Designing a nanobody against an Auritidibacter cold-shock protein

The target is a cold-shock protein from Auritidibacter, or possibly one domain of it: MPTGKVKFYDAEKGFGFIRTDDGQDIHLPSSALPAEVNKVRAGTRVEFGLAESRRGPQALSVQFLEKTPSVVKNTRPHAHDMASVVDDLIRLLDHASTELRKGKYPSSHQAQRIAQVMRRVADDFDA

The starting nanobody, numbered sequentially along its chain, is: QVQLQESGGGLVQAGESLRLSCAASGGTSNIDIMGWFRQAPGKEREFVASITVSSGTTYAMDFVKGRFTISRDNSKNTLYLQMNSLKPEDTAVYYCAALVEVTTLGLEEYESYWGQGTQVTVSS

Computed backbone of the complex, before any changes:
Amino acid sequence: MPTGKVKFYDAEKGFGFIRTDDGQDIHLPSSALPAEVNKVRAGTRVEFGLAESRRGPQALSVQFLEKTPSVVKNTRPHAHDMASVVDDLIRLLDHASTELRKGKYPSSHQAQRIAQVMRRVADDFDA
Amino acid sequence: QVQLQESGGGLVQAGESLRLSCAASGGTSNIDIMGWFRQAPGKEREFVASITVSSGTTYAMDFVKGRFTISRDNSKNTLYLQMNSLKPEDTAVYYCAALVEVTTLGLEEYESYWGQGTQVTVSS
């Protein structure tokens, strides 16, 4: 079955795109996702079917690929690389704090990105 | 920051052709994919065709295969949809869409932008 990464998915609009491993961008309809899935983050690796239909080939029966946990795969990044990621997170949080003091929340998109980076950093520290 | 404006819709007879245009303006340098969607009355919006800007590779649904051709003029930041052999079932509002890459913290992310739509009506 072909594999790729979700490039974009908007649950409210019911559409997205997958970048296949061979470099093609294909349409991801909401009907290709399990009914309980309301969010798919950009960069999520997937395995999917392509079905021929009267509407043409499109992603079908998407399954999410998780990295198999292992001691090797859970190894901490090199400290220098980790510091760079932490520095970037500090800049994002500093900007968010400034806007919050003005009474403005980050956009939904910015908030999700901050949360994603925080979770990754937390995982790396816990490794 | 990307603004999209469609044009070229109208009323035509079955078998005739139309060419839709979508002019992109604003922060257009990071447009990754452009495409066309359509929505007929009482139906859900459906994907028609897309083009990946960097490669020029196109992807189109089979119900328009051989009749519609998507293309883009990079110098004008304008997306086209050439629609030939139009059928009454092609009647819909056609929407231009762009997927724009936004890179934050070295992570790739995308935002979608949409035009207002242009009406295409095909009479028999």

All structures and binding outcomes described here are predicted by computation rather than measured.

The first candidate carries I33V and L99D. Nanobody I33, in CDR1, rests against target F17 and D25, while L99, in CDR3, lies against target K7 and F8. The modelled interface deteriorates sharply relative to the parent sequence, and no reliable binding mode emerges. Valine shortens one nonpolar contact and aspartate puts a charge beside an aromatic ring, so either could be responsible.

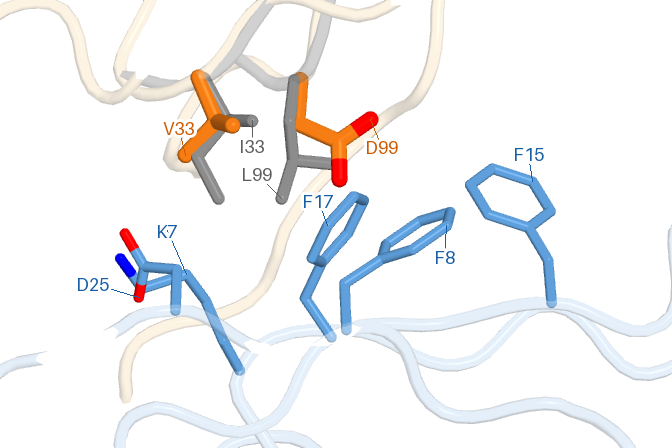
L99D and I33V are overlaid on the parent's pose near target K7, F8, F15, F17 and D25, with old side chains gray, new ones orange and target residues blue. Only one of the repeated predictions is pictured each time, with dashes for its possible hydrogen bonds; the text follows the consensus of the predictions, so the two can differ.

The second candidate combines S50D, L99V and L107A. In CDR2, S50 sits against target F17; in CDR3, L99 meets target K7 and F8, and L107 grazes target V117 and R120. This candidate ranks far lower and cannot be placed with confidence. Burying a carboxylate against F17 is probably costly, and valine may lack leucine's reach.

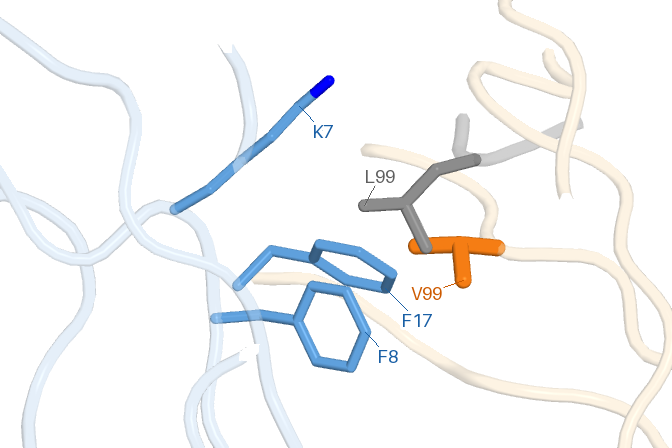
L99V is shown with target K7, F8 and F17.

Next come T52D and L99W. CDR2 residue T52 hydrogen-bonds to target D25, and L99 contacts target K7 and F8. The pair is predicted to be strongly deleterious, leaving the binding geometry uncertain. Aspartate would replace a hydrogen-bond donor with a charge that repels D25, and tryptophan may crowd the leucine's site.

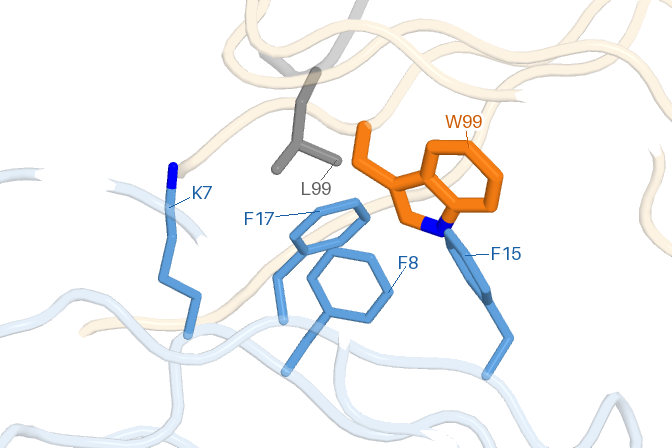
L99W is shown with target K7, F8, F15 and F17.

The fourth candidate introduces D32R and T58R. D32, in CDR1, forms a salt bridge with target K7 but also lies near the like-charged target D25; T58, in CDR2, has no consistent contact. Predicted affinity is much lower, with no dependable pose. Arginine at 32 plausibly repels K7, although T58R may contribute.

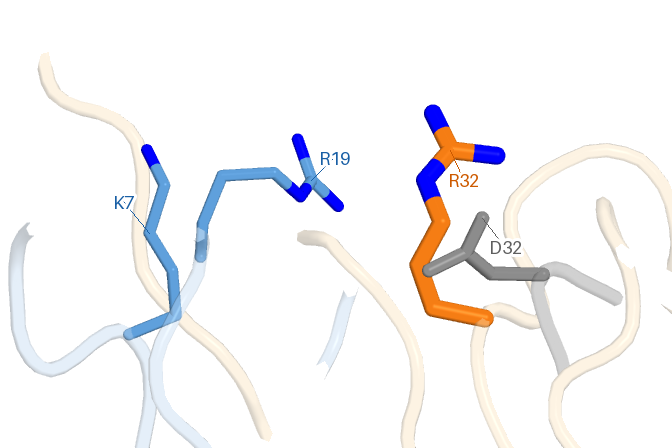
D32R is shown with target K7 and R19.

The fifth candidate makes the CDR3 mutations L99A, T104D and E108A. L99 leans on target K7 and F8, whereas T104 and E108 only brush target R113 and A42, respectively. It ranks lower, and its placement is unresolved. Truncating the leucine removes the most substantial of these contacts and is a likely cause.

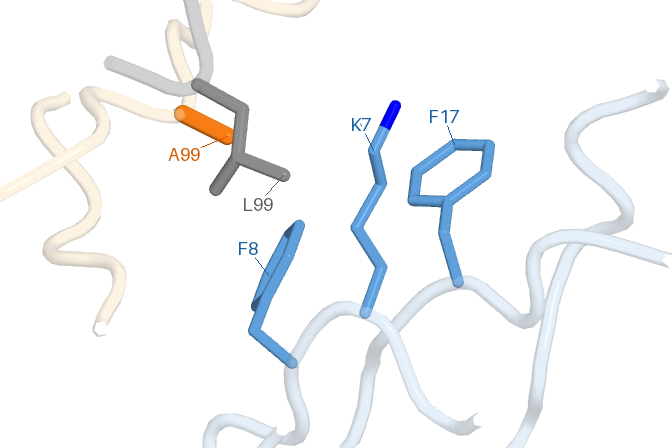
L99A is shown with target K7, F8 and F17.

I33F and S50G alter residues that both touch target F17, with I33 also reaching target D25. Together they are predicted to be very harmful, and no convincing complex forms. Phenylalanine may be too bulky here, while glycine gives up serine's contact and could loosen the backbone.

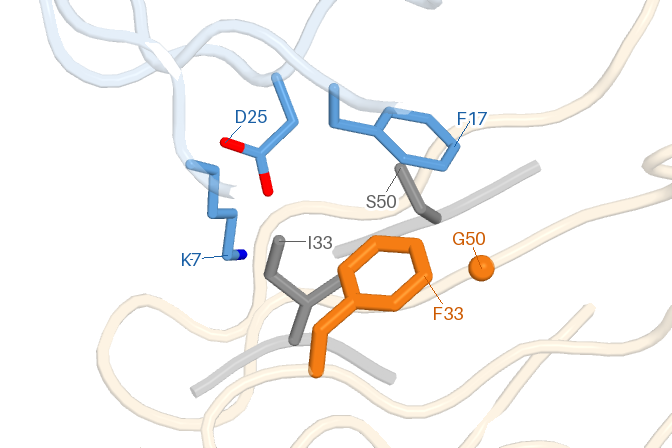
I33F and S50G are shown with target K7, F17 and D25.

The seventh candidate pairs T104D with Y110G in CDR3. T104 skims target R113, and Y110 lies against target K7 and F8. The modelled interface deteriorates and the pose becomes uncertain. Glycine leaves nothing to cover F8, a plausible cost, though T104D cannot be excluded.

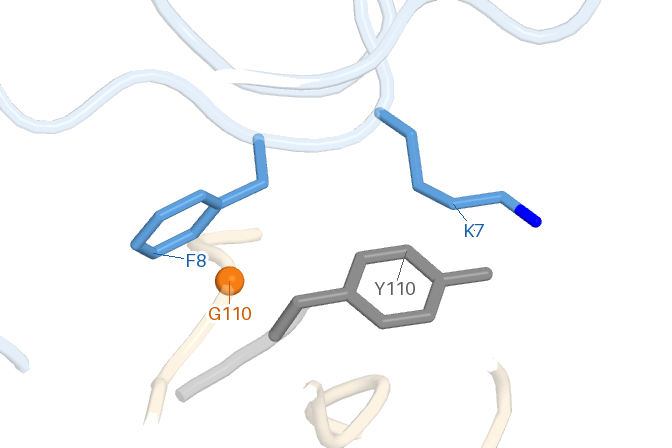
Y110G is overlaid on the parent's pose beside target K7 and F8.

The eighth candidate carries T52Y and Y110R, changing the hydrogen-bond partner of target D25 and the ring beside target K7 and F8. It ranks far below the parent sequence and has no well-defined pose. Tyrosine probably cannot put its hydroxyl where threonine does, and arginine brings positive charge toward K7.

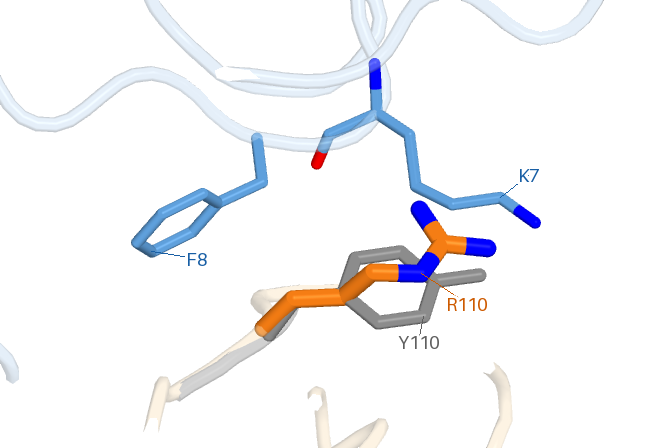
Y110R is overlaid on the parent's pose beside target K7 and F8.

The ninth candidate combines D32N and V53W. D32 lies close to target D25 while pairing with target K7, and V53, in CDR2, makes no lasting contact. The modelled interface improves greatly, and this candidate becomes the parent sequence. N32 hydrogen-bonds to K7, so a neutral amide may keep a polar link while relieving repulsion from D25. Nanobody Y59 no longer packs against target P57. W53 has no steady contact either, but an indirect contribution remains possible.

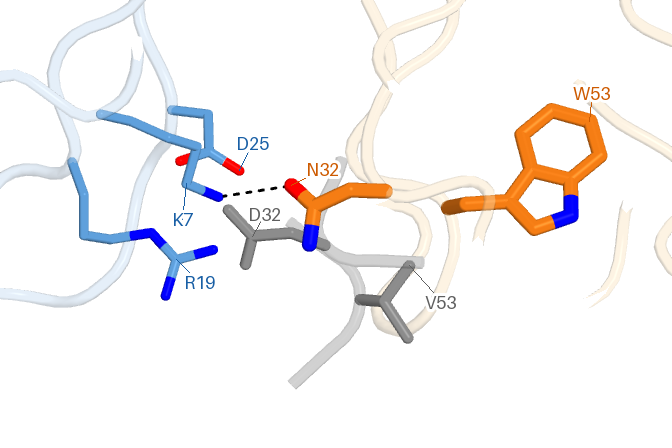
D32N and V53W are shown with target K7, R19 and D25.

The tenth candidate adds Y59D, Y110L and E111K. In the parent sequence, CDR2 residue Y59 rests on target I26 and H27, Y110 meets target K7 and F8, and E111 has no stable partner. The combination is predicted to be beneficial and is carried forward as the new parent sequence. D59 retains the I26 contact and hydrogen-bonds to the H27 backbone, L110 still contacts K7 and F8, and K111 lightly touches F8.

The pose also shifts. Nanobody L99 leaves target K7 and now lies against target F15 and F17 as well as F8, while framework R45 approaches the like-charged target K13. The backbone hydrogen bond and fuller coverage of the aromatic rings may explain the gain, but no single mutation can be credited.

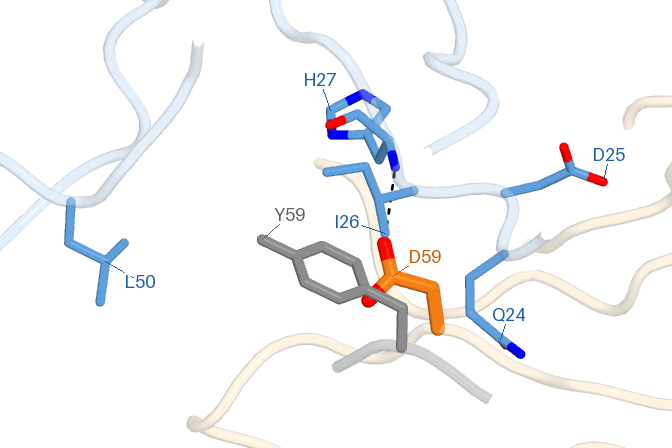
Y59D is shown with target Q24, D25, I26, H27 and L50.

The eleventh candidate makes S50D and L110Y, at the contacts with target F17 and with target K7 and F8, respectively. Predicted affinity is far lower than for the parent sequence, and no trustworthy pose is found. Because earlier parents accommodate tyrosine at 110, the charge against F17 is the stronger suspect, though tyrosine may suit the shifted pose less well.

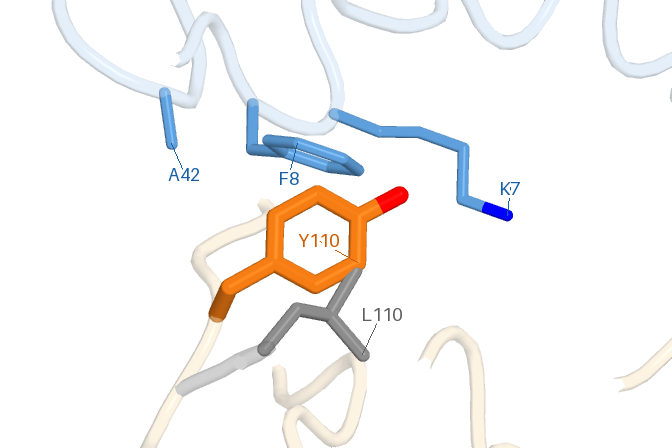
L110Y is shown with target K7, F8 and A42.

I33V, D59Q and L110K follow. I33 touches target F17 and D25, D59 engages target I26 and the H27 backbone, and L110 contacts target K7 and F8. The set is predicted to be highly deleterious, with no settled orientation. Valine reduces the packing surface, glutamine may misplace the hydrogen bond, and lysine could repel K7.

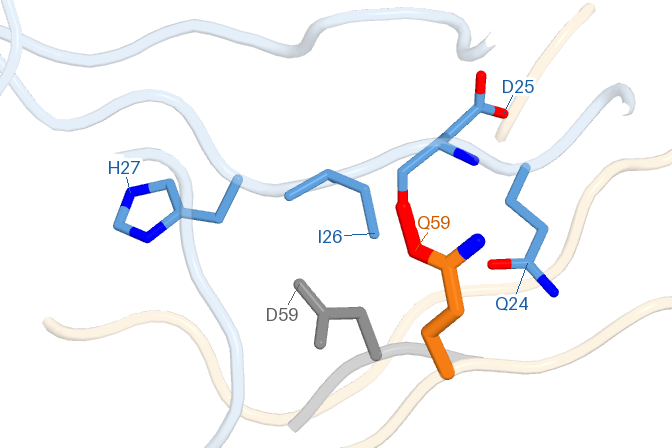
D59Q is shown with target Q24, D25, I26 and H27.

The thirteenth candidate carries I33E and T57H. I33 sits against target F17 and D25, while T57, in CDR2, just reaches target Q24. The modelled interface deteriorates severely and its geometry is unclear. Glutamate seems poorly suited to a site between an aromatic ring and another carboxylate.

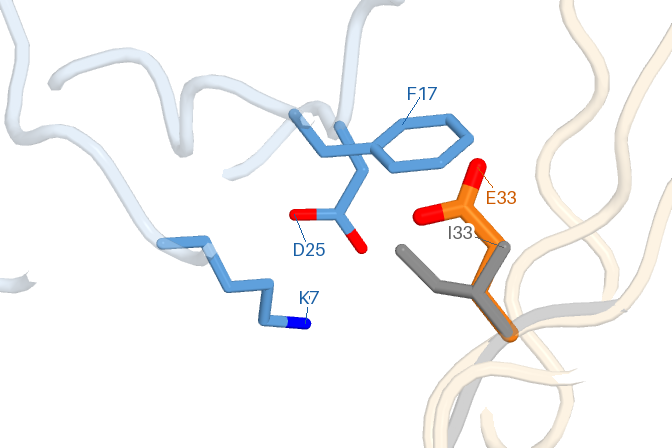
I33E is overlaid on the parent's pose near target K7, F17 and D25.

In the fourteenth candidate, T57D changes the slight contact with target Q24, and L99S replaces the leucine lying across target F8, F15 and F17. It ranks much lower and lacks a credible pose. Small, polar serine probably leaves these rings poorly covered.

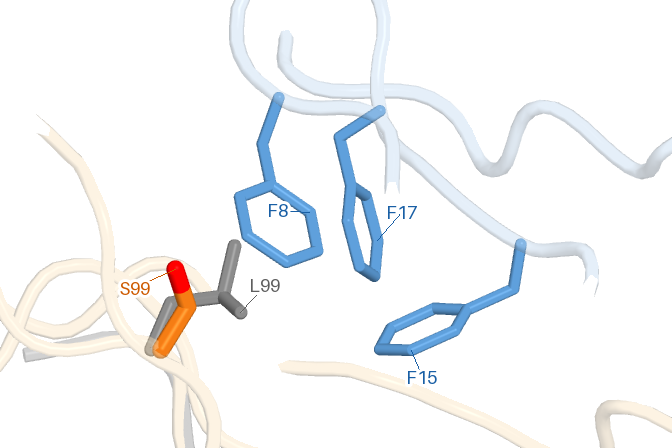
L99S is overlaid on the parent's pose near target F8, F15 and F17.

The fifteenth candidate introduces S50F and L99Y. S50 touches target F17, which L99 also contacts along with target F8 and F15. The mutations are predicted to be strongly harmful, and the nanobody cannot be reliably positioned. Two larger rings may overfill the space around F17.

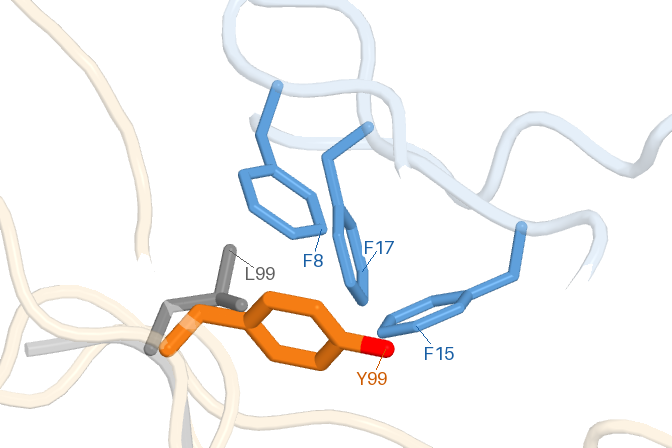
L99Y is shown with target F8, F15 and F17.

The best design is the tenth candidate, carrying D32N, V53W, Y59D, Y110L and E111K. It ranks far higher than the start, with a moderately confident predicted interface, and its sequence is: QVQLQESGGGLVQAGESLRLSCAASGGTSNINIMGWFRQAPGKEREFVASITWSSGTTDAMDFVKGRFTISRDNSKNTLYLQMNSLKPEDTAVYYCAALVEVTTLGLEELKSYWGQGTQVTVSS

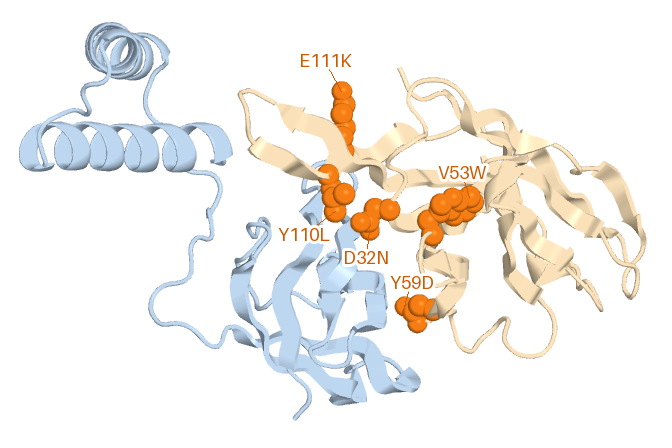
The final complex shows the target in pale blue and the nanobody in pale orange, with side chains that differ from the start as orange spheres.

The predictions favor a binder that closely covers the target's aromatic strand residues F8, F15 and F17. Leucine at nanobody position 99 spans these rings, supported by I33, a small serine at 50, L110, S112 and framework F37, F47 and W114. Around this patch, they favor neutral asparagine at 32 for target K7, threonine at 52 for target D25, and aspartate at 59 for the target H27 backbone.

The predictions argue against shrinking, enlarging or charging the side chains at 33, 50 and 99, against positive charge at 32 or 110 near target K7, and against acidic residues facing target D25. Since every candidate changes several residues at once, these preferences remain inferences from combinations.